Researcher: The target is a MoaD/ThiS family protein from Sphingomonadales, possibly a single domain of it: MTDGKEARLQIELCGRLADPCGRVVEIAVPDAGLSVTAMLAALEQTHPALRQPLARGRIRACINEVVAPRDAWVAPGDLVALFPPVSGG

The starting antibody Fv, numbered sequentially along each chain, is: VH: QVQLVQSGAEVKKPGASVKVSCKASGYIFTDSIMHWVRQAPGQGLEWVGWILIDFPLTFYAQKFRGRVTMTRDTSISTAYMELSRLRSDDTAVYYCARSPIEPRRLFLFMDPWGRGTLVTVSS VL: QAVLTQPPSVSGAPGQRVTISCTGSSSNFDDETSVHWYQQLPGTAPKLLIYENNKRPSGVPDRFSGSKSGTSASLAITGLQAEDEADYYCQSLGSVLNEFVFGGGTQLTVL

Modelled complex:
Amino acid sequence: MTDGKEARLQIELCGRLADPCGRVVEIAVPDAGLSVTAMLAALEQTHPALRQPLARGRIRACINEVVAPRDAWVAPGDLVALFPPVSGG
Amino acid sequence: QVQLVQSGAEVKKPGASVKVSCKASGYIFTDSIMHWVRQAPGQGLEWVGWILIDFPLTFYAQKFRGRVTMTRDTSISTAYMELSRLRSDDTAVYYCARSPIEPRRLFLFMDPWGRGTLVTVSS
Amino acid sequence: QAVLTQPPSVSGAPGQRVTISCTGSSSNFDDETSVHWYQQLPGTAPKLLIYENNKRPSGVPDRFSGSKSGTSASLAITGLQAEDEADYYCQSLGSVLNEFVFGGGTQLTVL
């Protein structure tokens, strides 16, 4: 059972990441937020069809339109988008 | 002083389960992730998974999915790792190790580590 | 599974400088990936030595230093001492599998 307050976080899935579950999904997160690393784990737990797409690709996260590293923080209400890698370069 | 104190050594037969505990002190237990890392005799470190203490979220290395369960009891500041269907190549020292969480940041290093719990699986 | 490659062993005489490399592939080790280093003395648990590529926790002497460039990271030890004889591990977060990954470890021998 959850011990703390929880909130909902909406995540936009871009490109082929949208194929299994659609363009926008929602997950439960701590009210105070969590890191990108933990957000990806929560996304996989809530939406198992995304496990293989997330595990196979080098996924980039954008938080409020800024590319974010895996240790960056995400709060409920942030604009979150996940992208598959850009080819080339 | 930040400390992680682990339960004592275990000897198990193949097919059994083991549950190792890790009691934390000297910091805010809920402001952390607890990792479990194992080391077979003469071998390197192998990451097993983590548990986010203040939210019901775990993440396990693919190799251990289906056999490992990580839990915690915040009332006694203790984390647990249970590994089931043991086999001889699960013989290892199992460490707990903390990654701290500060406001708006999870650190991705592990500090401190417990002293380890030897689990021996004998056929 | 992602792997960080370290030399299996290095050696040096007291007072000398040694370096230990840690190399990943571009698919699991990039510019945004931080590397952390641990020292494991014989019969003991690992201890954090360097974090976030080049930072030293309190209590770690400044003769230990770290760096990272591209897909390669390095731990340097200057003024080598007998008590530095240990196993050293690099660690990172794999960029593909979202899993924590250790290098294979390097045994440092002080001659």

Modeller: All structures and binding outcomes here are computed predictions, and none comes from an experiment.

Researcher: What does light T33I, in CDR-L1, do?

Modeller: The mutant is a far poorer predicted binder than the starting design, which remains the parent. Light Thr33 has no steady contact with the target, yet with isoleucine the model cannot place the antibody reliably. The edit trades a hydroxyl for hydrophobic bulk, but the contacts do not explain the drop.

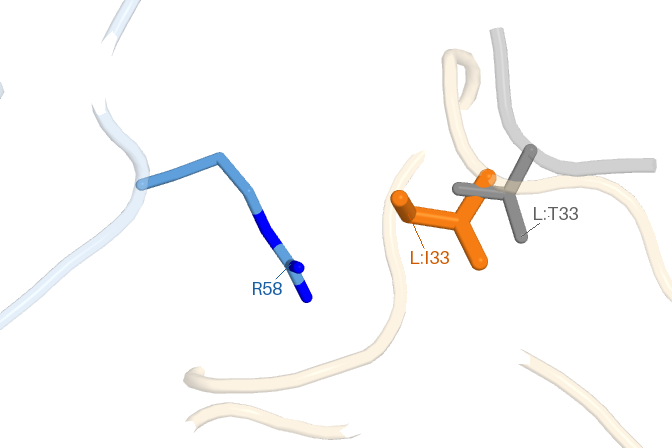
Light T33I is shown with target Arg58, with the old side chain gray, the new one orange and the target blue. Each close-up shows one of several predicted models, with close polar atoms joined by dashes; some don't hold up in repeat predictions, and the text doesn't count them.

Researcher: What about heavy F55M, L57Q and I101T together?

Modeller: They underperform badly in silico. In the parent's CDR-H2, Phe55 lies against target Ala28, Val29 and Pro30, and Leu57 covers target Ala38, Ala41 and Ala42 on a helix. Ile101 in CDR-H3 meets target Trp73. The mutant has no dependable pose. Polar glutamine and threonine may suit these nonpolar patches poorly, though no edit can be singled out.

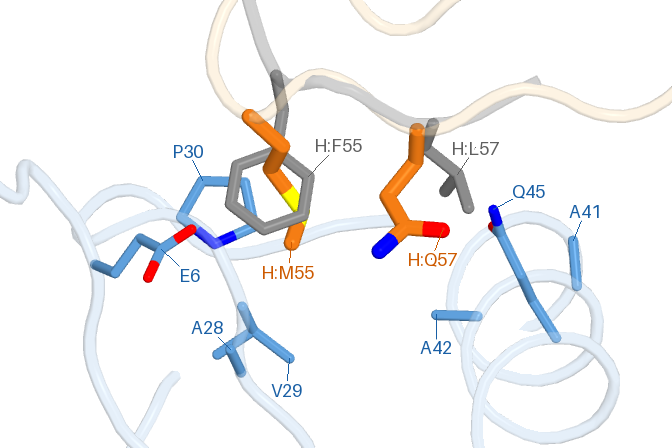
Heavy F55M and L57Q are shown with target Ala28, Val29, Pro30, Ala41 and Ala42.

Researcher: And heavy D54N with light S95T?

Modeller: That mutant is more likely to bind, by the model, and becomes the parent. Heavy Asp54 in CDR-H2 has no steady partner, while asparagine grazes target Gly4. In CDR-L3, Thr95 keeps serine's backbone hydrogen bond to target Arg70. Target Gln45 gains a hydrogen bond from the heavy Pro56 backbone and contact with heavy Leu57. Removing a charge may let CDR-H2 settle closer, but the edits are not separated here.

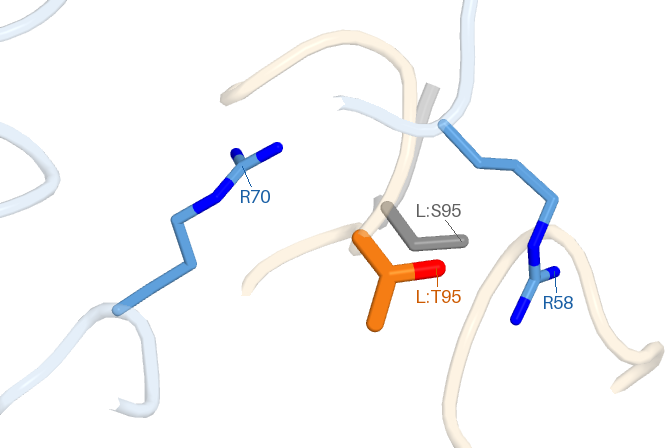
Light S95T is shown with target Arg58 and Arg70.

Researcher: How do heavy L52H and R104I fare?

Modeller: They come out about level with the parent in silico and are not kept. Neither leucine nor histidine at heavy 52 steadily engages the target. In CDR-H3, Ile104 rests on target Trp73 as arginine does, so that contact seems not to need a charge. Heavy Arg105 gains a salt bridge to target Asp71, but light Glu52 also comes near that acid, perhaps offsetting it.

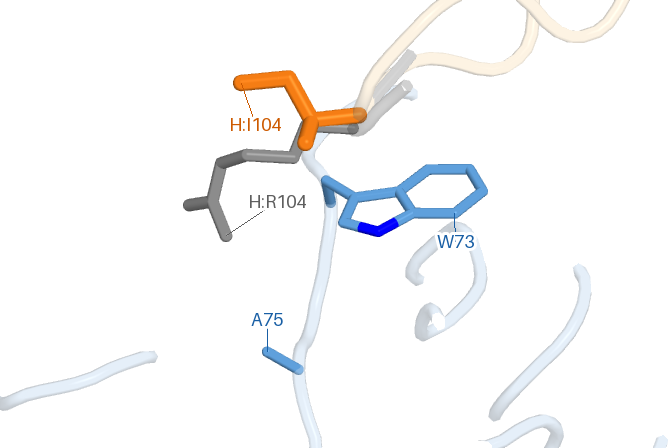
Heavy R104I is shown with target Trp73 and Ala75.

Researcher: What happens with heavy T30R and F59E?

Modeller: Binding becomes much less likely, by the model. Arg30 in CDR-H1 only brushes target Asp3, where threonine has no steady contact. Heavy Phe59 covers target Ala41, whereas glutamate puts a negative charge near target Glu44. Repulsion is a plausible cause, though not isolated. Heavy Arg105 gains its salt bridge, but the contacts with target Gln45 go, as does a hydrogen bond from light Asn98 to target Thr37.

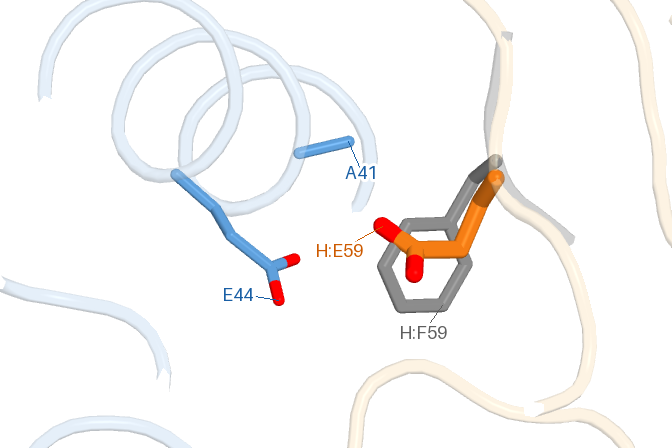
Heavy F59E is shown with target Ala41 and Glu44.

Researcher: What about heavy I28T, I33L and I101L?

Modeller: This is a better predicted binder, and all three edits carry forward. Positions 28 and 33 in CDR-H1 make no steady target contact before or after, and heavy Leu101 sits on target Trp73 as isoleucine does. Elsewhere, heavy Arg65 now leans on target Arg51, and light Glu32 on target Pro69. That suggests a subtle adjustment of fit, with no way to credit one edit.

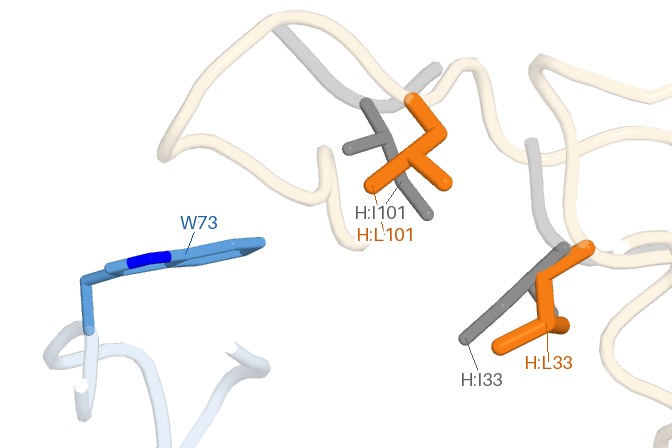
Heavy I101L and I33L are shown with target Trp73.

Researcher: And heavy F55M with light N98K?

Modeller: The pair greatly underperforms the new parent in silico. Asn98 in CDR-L3 hydrogen-bonds to target Thr37, including its backbone, and to target Arg70, while fitting against target Leu40. The mutant cannot be placed with confidence. Lysine is longer and its side chain cannot accept hydrogen bonds, so it probably disrupts this network, but heavy 55 also loses the ring that covers target Ala28 to Pro30.

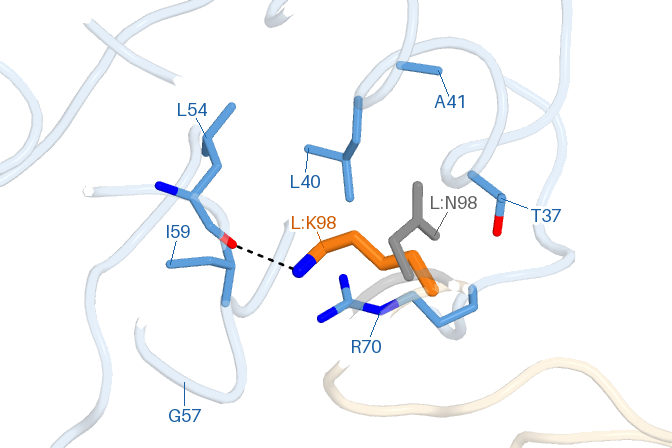
Light N98K is shown with target Thr37, Leu40, Ala41 and Arg70.

Researcher: What do light L93F and N98D give?

Modeller: A much poorer predicted binder, again with an uncertain pose. Leu93 in CDR-L3 lies against target Thr37 and Arg70, the same residues that light Asn98 hydrogen-bonds to. Phenylalanine may crowd that spot, and aspartate keeps asparagine's shape but lacks its hydrogen-bond donor. Either could be responsible.

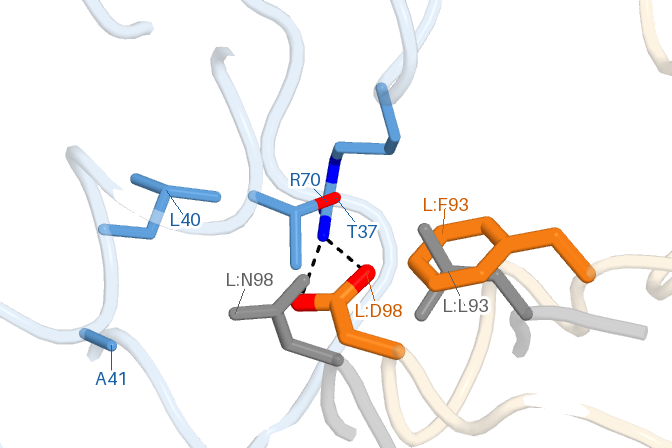
Light N98D and L93F are shown with target Thr37, Leu40, Ala41 and Arg70.

Researcher: How about heavy F55I and R104L?

Modeller: By the model, the mutant is far less likely to bind. The parent has heavy Phe55 on the target strand from Ala28 to Pro30 and heavy Arg104 on target Trp73, while the mutant gives no trustworthy contacts. Since an earlier mutant tolerates isoleucine at 104, suspicion falls more on replacing the flat ring at 55 with a branched chain.

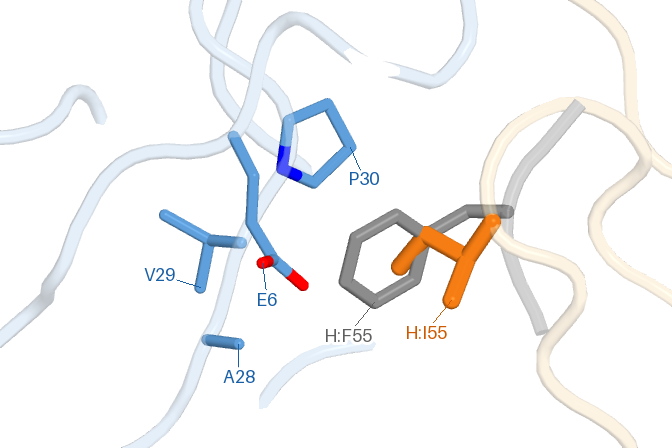
Heavy F55I is shown with target Glu6, Ala28, Val29 and Pro30.

Researcher: And heavy L57I and R105W with light V96H?

Modeller: They underperform by a wide margin in silico, leaving the pose unresolved. In the parent, heavy Arg105 only skims target Trp73, and light Val96 skims target Leu54 to Arg58, so bulky rings might not fit. Heavy Leu57 sits firmly on the target's helical alanines and Gln45, where even a shifted branch could matter.

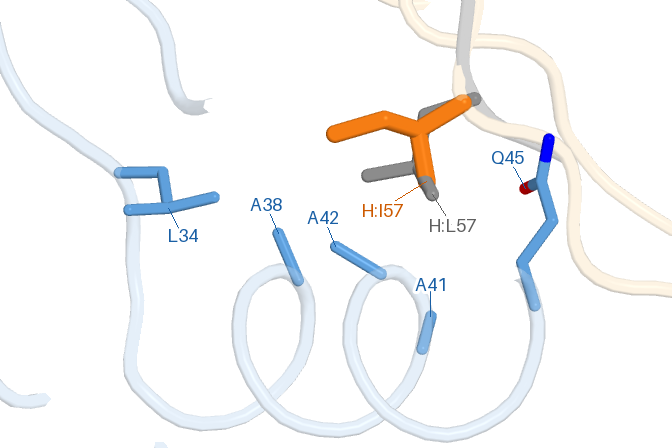
Heavy L57I is shown with target Leu34, Ala38, Ala41, Ala42 and Gln45.

Researcher: What comes of heavy P56D and L57F?

Modeller: The predicted binder is far poorer, and no reliable complex emerges. Both parent residues engage target Gln45, heavy Pro56 through its backbone and heavy Leu57 as it lies along the helix. Losing proline may loosen CDR-H2, and phenylalanine may be too large for leucine's place.

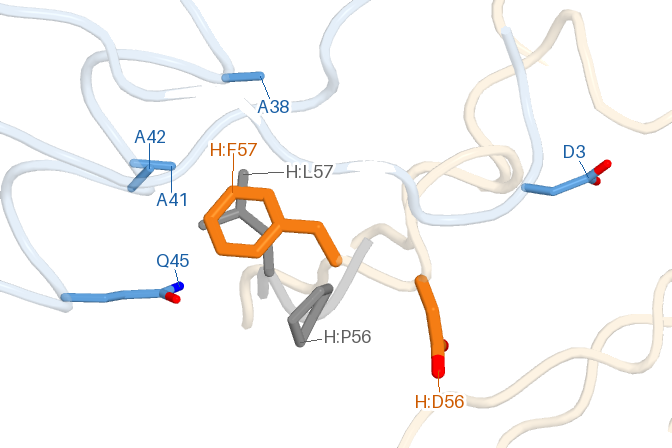
Heavy L57F and P56D are shown with target Asp3, Ala38, Ala41, Ala42 and Gln45.

Researcher: What about heavy L33I and N54S with light V96T?

Modeller: This mutant is much less likely to bind, by the model. Heavy 33 still has no steady contact, and heavy Ser54 grazes target Asp3 and Gly4 where this parent's asparagine holds nothing steadily. Light Thr96 skims much the same stretch as valine. The contacts of heavy Arg65 with target Arg51 and light Glu32 with target Pro69 vanish, but such small changes hardly explain so large a drop.

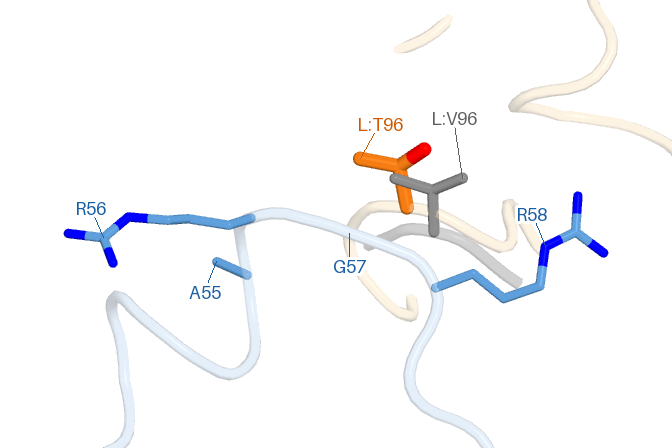
Light V96T is shown with target Ala55, Arg56, Gly57 and Arg58.

Researcher: How does light T33I behave on the current parent?

Modeller: It underperforms in silico, though less severely than on the starting design. Neither side chain steadily touches the target, but light Asn98 no longer nestles against target Thr37. The effect looks indirect, perhaps passing through the shape of the light-chain loops.

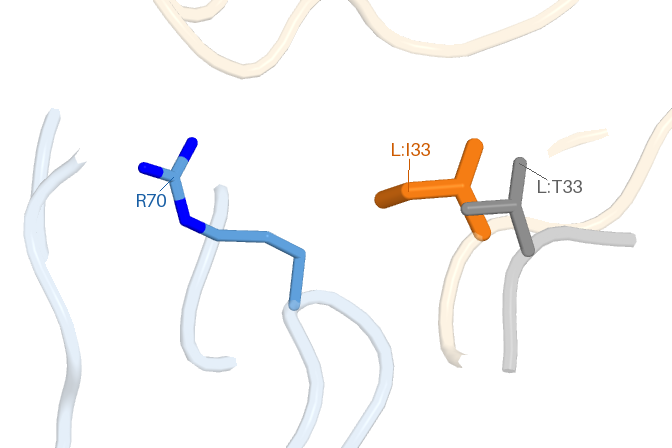
Light T33I is shown with target Arg70.

Researcher: And heavy F59I with light E32D and N98R?

Modeller: That makes a far poorer predicted binder. Heavy Ile59 still covers target Ala41, while light Asp32 leaves target Pro69 and only brushes target Ala68 and Arg70. Light Arg98 reaches along target Leu40 and Ala41 to a salt bridge with Glu44, giving up asparagine's hydrogen bonds. Heavy Arg65 loses its own bridge to that glutamate, heavy Trp50 leaves target Ala38, and light Thr95 loses its bond to target Arg70. The new salt bridge appears to be a poor trade.

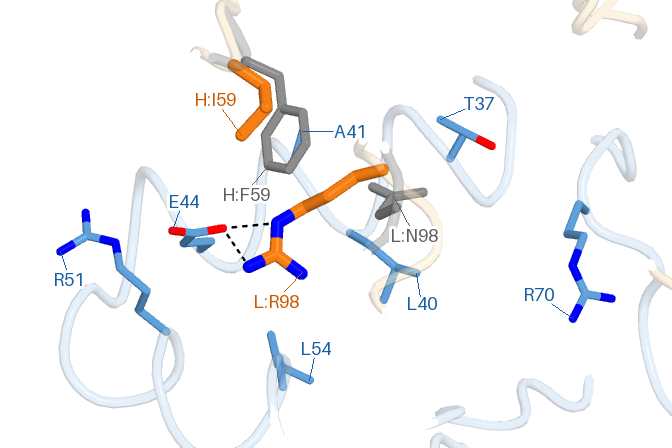
Light N98R and heavy F59I are shown with target Thr37, Leu40, Ala41, Glu44 and Arg70.

Researcher: What does heavy F55W do alone?

Modeller: It makes binding less likely, by the model. Tryptophan keeps phenylalanine's contacts with target Ala28 to Pro30 and adds target Thr2 and Glu6. However, heavy Pro56 and Leu57 lose target Gln45, and light Asn98 sits less snugly on target Thr37. The larger ring seems to gain its reach by displacing other parts of the interface.

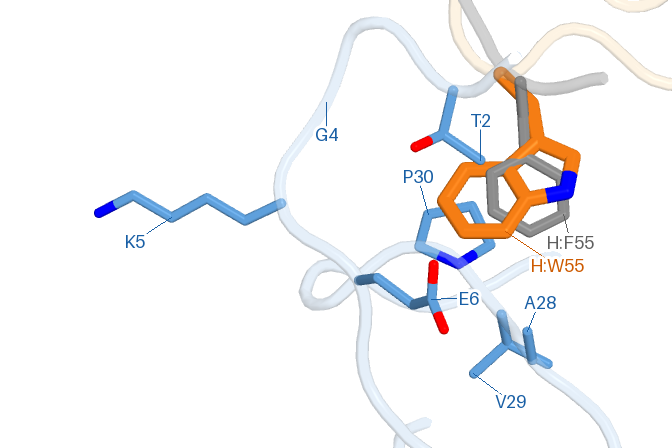
Heavy F55W is shown with target Thr2, Glu6, Ala28, Val29 and Pro30.

Researcher: How about heavy L57V and L108D?

Modeller: In silico the mutant underperforms sharply, with no credible placement on the target. Valine may be too short to span the target helix from Ala38 to Gln45 as leucine does. Leu108 in CDR-H3 rests against target Asp71, so aspartate there would probably face a like charge. The two effects cannot be separated.

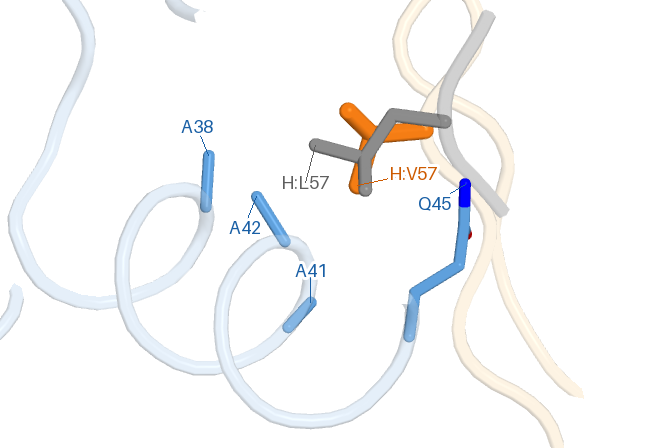
Heavy L57V is shown with target Ala38, Ala41, Ala42 and Gln45.

Researcher: And light G94D?

Modeller: It outperforms the parent in silico and takes its place. Gly94 in CDR-L3 grazes target Arg70, while aspartate has no steady target contact. Neighbouring light Thr95 now lies against that arginine and heavy Phe55 reaches target Glu6, although heavy Arg65 stops leaning on target Arg51. Replacing glycine may stiffen the loop, or the charge may suit this arginine-rich side of the target, but both are inferences.

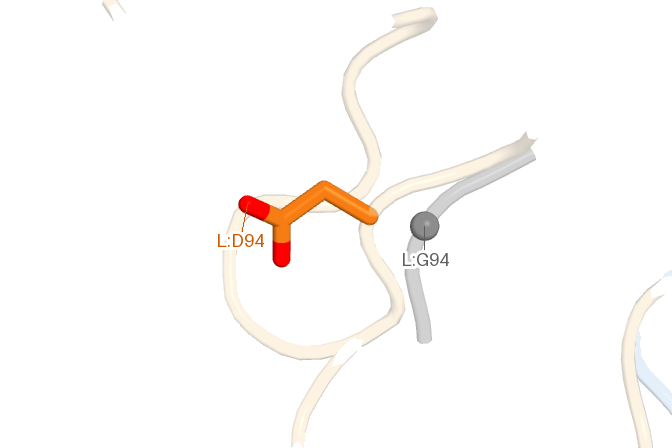
Light G94D is shown with no target residue close enough to draw.

Researcher: What does light T95S do?

Modeller: The mutant is about as likely to bind, by the model, so threonine stays. Serine keeps the backbone hydrogen bond and close contact with target Arg70 but loses target Arg58. Light Glu32 also loses a salt bridge to target Arg60, and light Asn98 a hydrogen bond to target Arg70. Threonine's methyl group nevertheless seems dispensable in this parent.

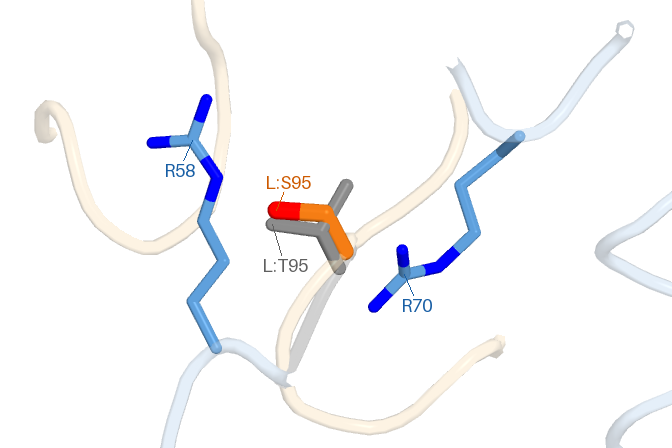
Light T95S is shown with target Arg58 and Arg70.

Researcher: Which design is best overall?

Modeller: The one carrying heavy I28T, I33L, D54N and I101L with light G94D and S95T, a far better predicted binder than the start, with a confidently modelled interface: VH: QVQLVQSGAEVKKPGASVKVSCKASGYTFTDSLMHWVRQAPGQGLEWVGWILINFPLTFYAQKFRGRVTMTRDTSISTAYMELSRLRSDDTAVYYCARSPLEPRRLFLFMDPWGRGTLVTVSS VL: QAVLTQPPSVSGAPGQRVTISCTGSSSNFDDETSVHWYQQLPGTAPKLLIYENNKRPSGVPDRFSGSKSGTSASLAITGLQAEDEADYYCQSLDTVLNEFVFGGGTQLTVL

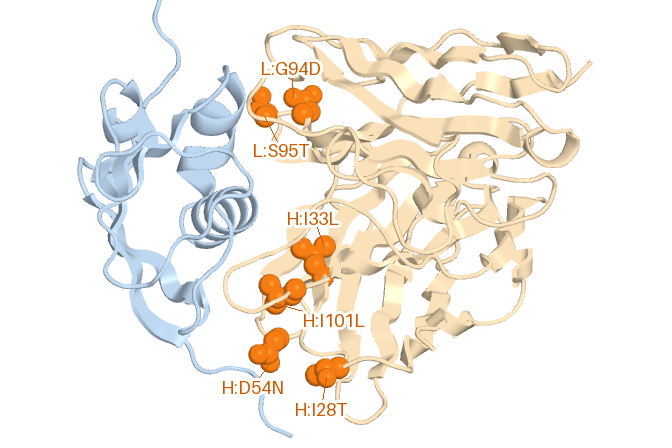
The whole final complex is shown with the target pale blue, the binder pale orange and side chains that differ from the start as orange spheres.

Researcher: So what does this target want from a binder?

Modeller: The predictions favor closely fitted hydrophobic side chains in CDR-H2. Heavy Trp50, Leu57 and Phe59 cover the target's alanine-rich helix, the heavy Pro56 backbone bonds to target Gln45, and heavy Phe55 lies on target Ala28 to Pro30, where tryptophan does worse. In CDR-H3, Leu101 and Arg104 give target Trp73 a surface to rest on, and both positions allow some variation.

On the light chain, they favor a small neutral amide, Asn98, hydrogen-bonding to target Thr37 and Arg70. Around it they favor Leu93, aspartate over glycine at 94, and either threonine or serine at 95. Opposite charges complete the modelled interface: light Asp30 and Glu32 pair with target Arg58 and Arg60, and heavy framework Arg65 and Arg72 with target Glu44 and Asp3.

The predictions argue against isoleucine at light 33. They also disfavor replacing heavy Phe55 or Leu57, putting a charge at light 98, or placing acids at heavy 59 or 108 near the target's own acids, although most of that evidence comes from combined edits. The predicted gains come from modest edits that leave the central contacts in place.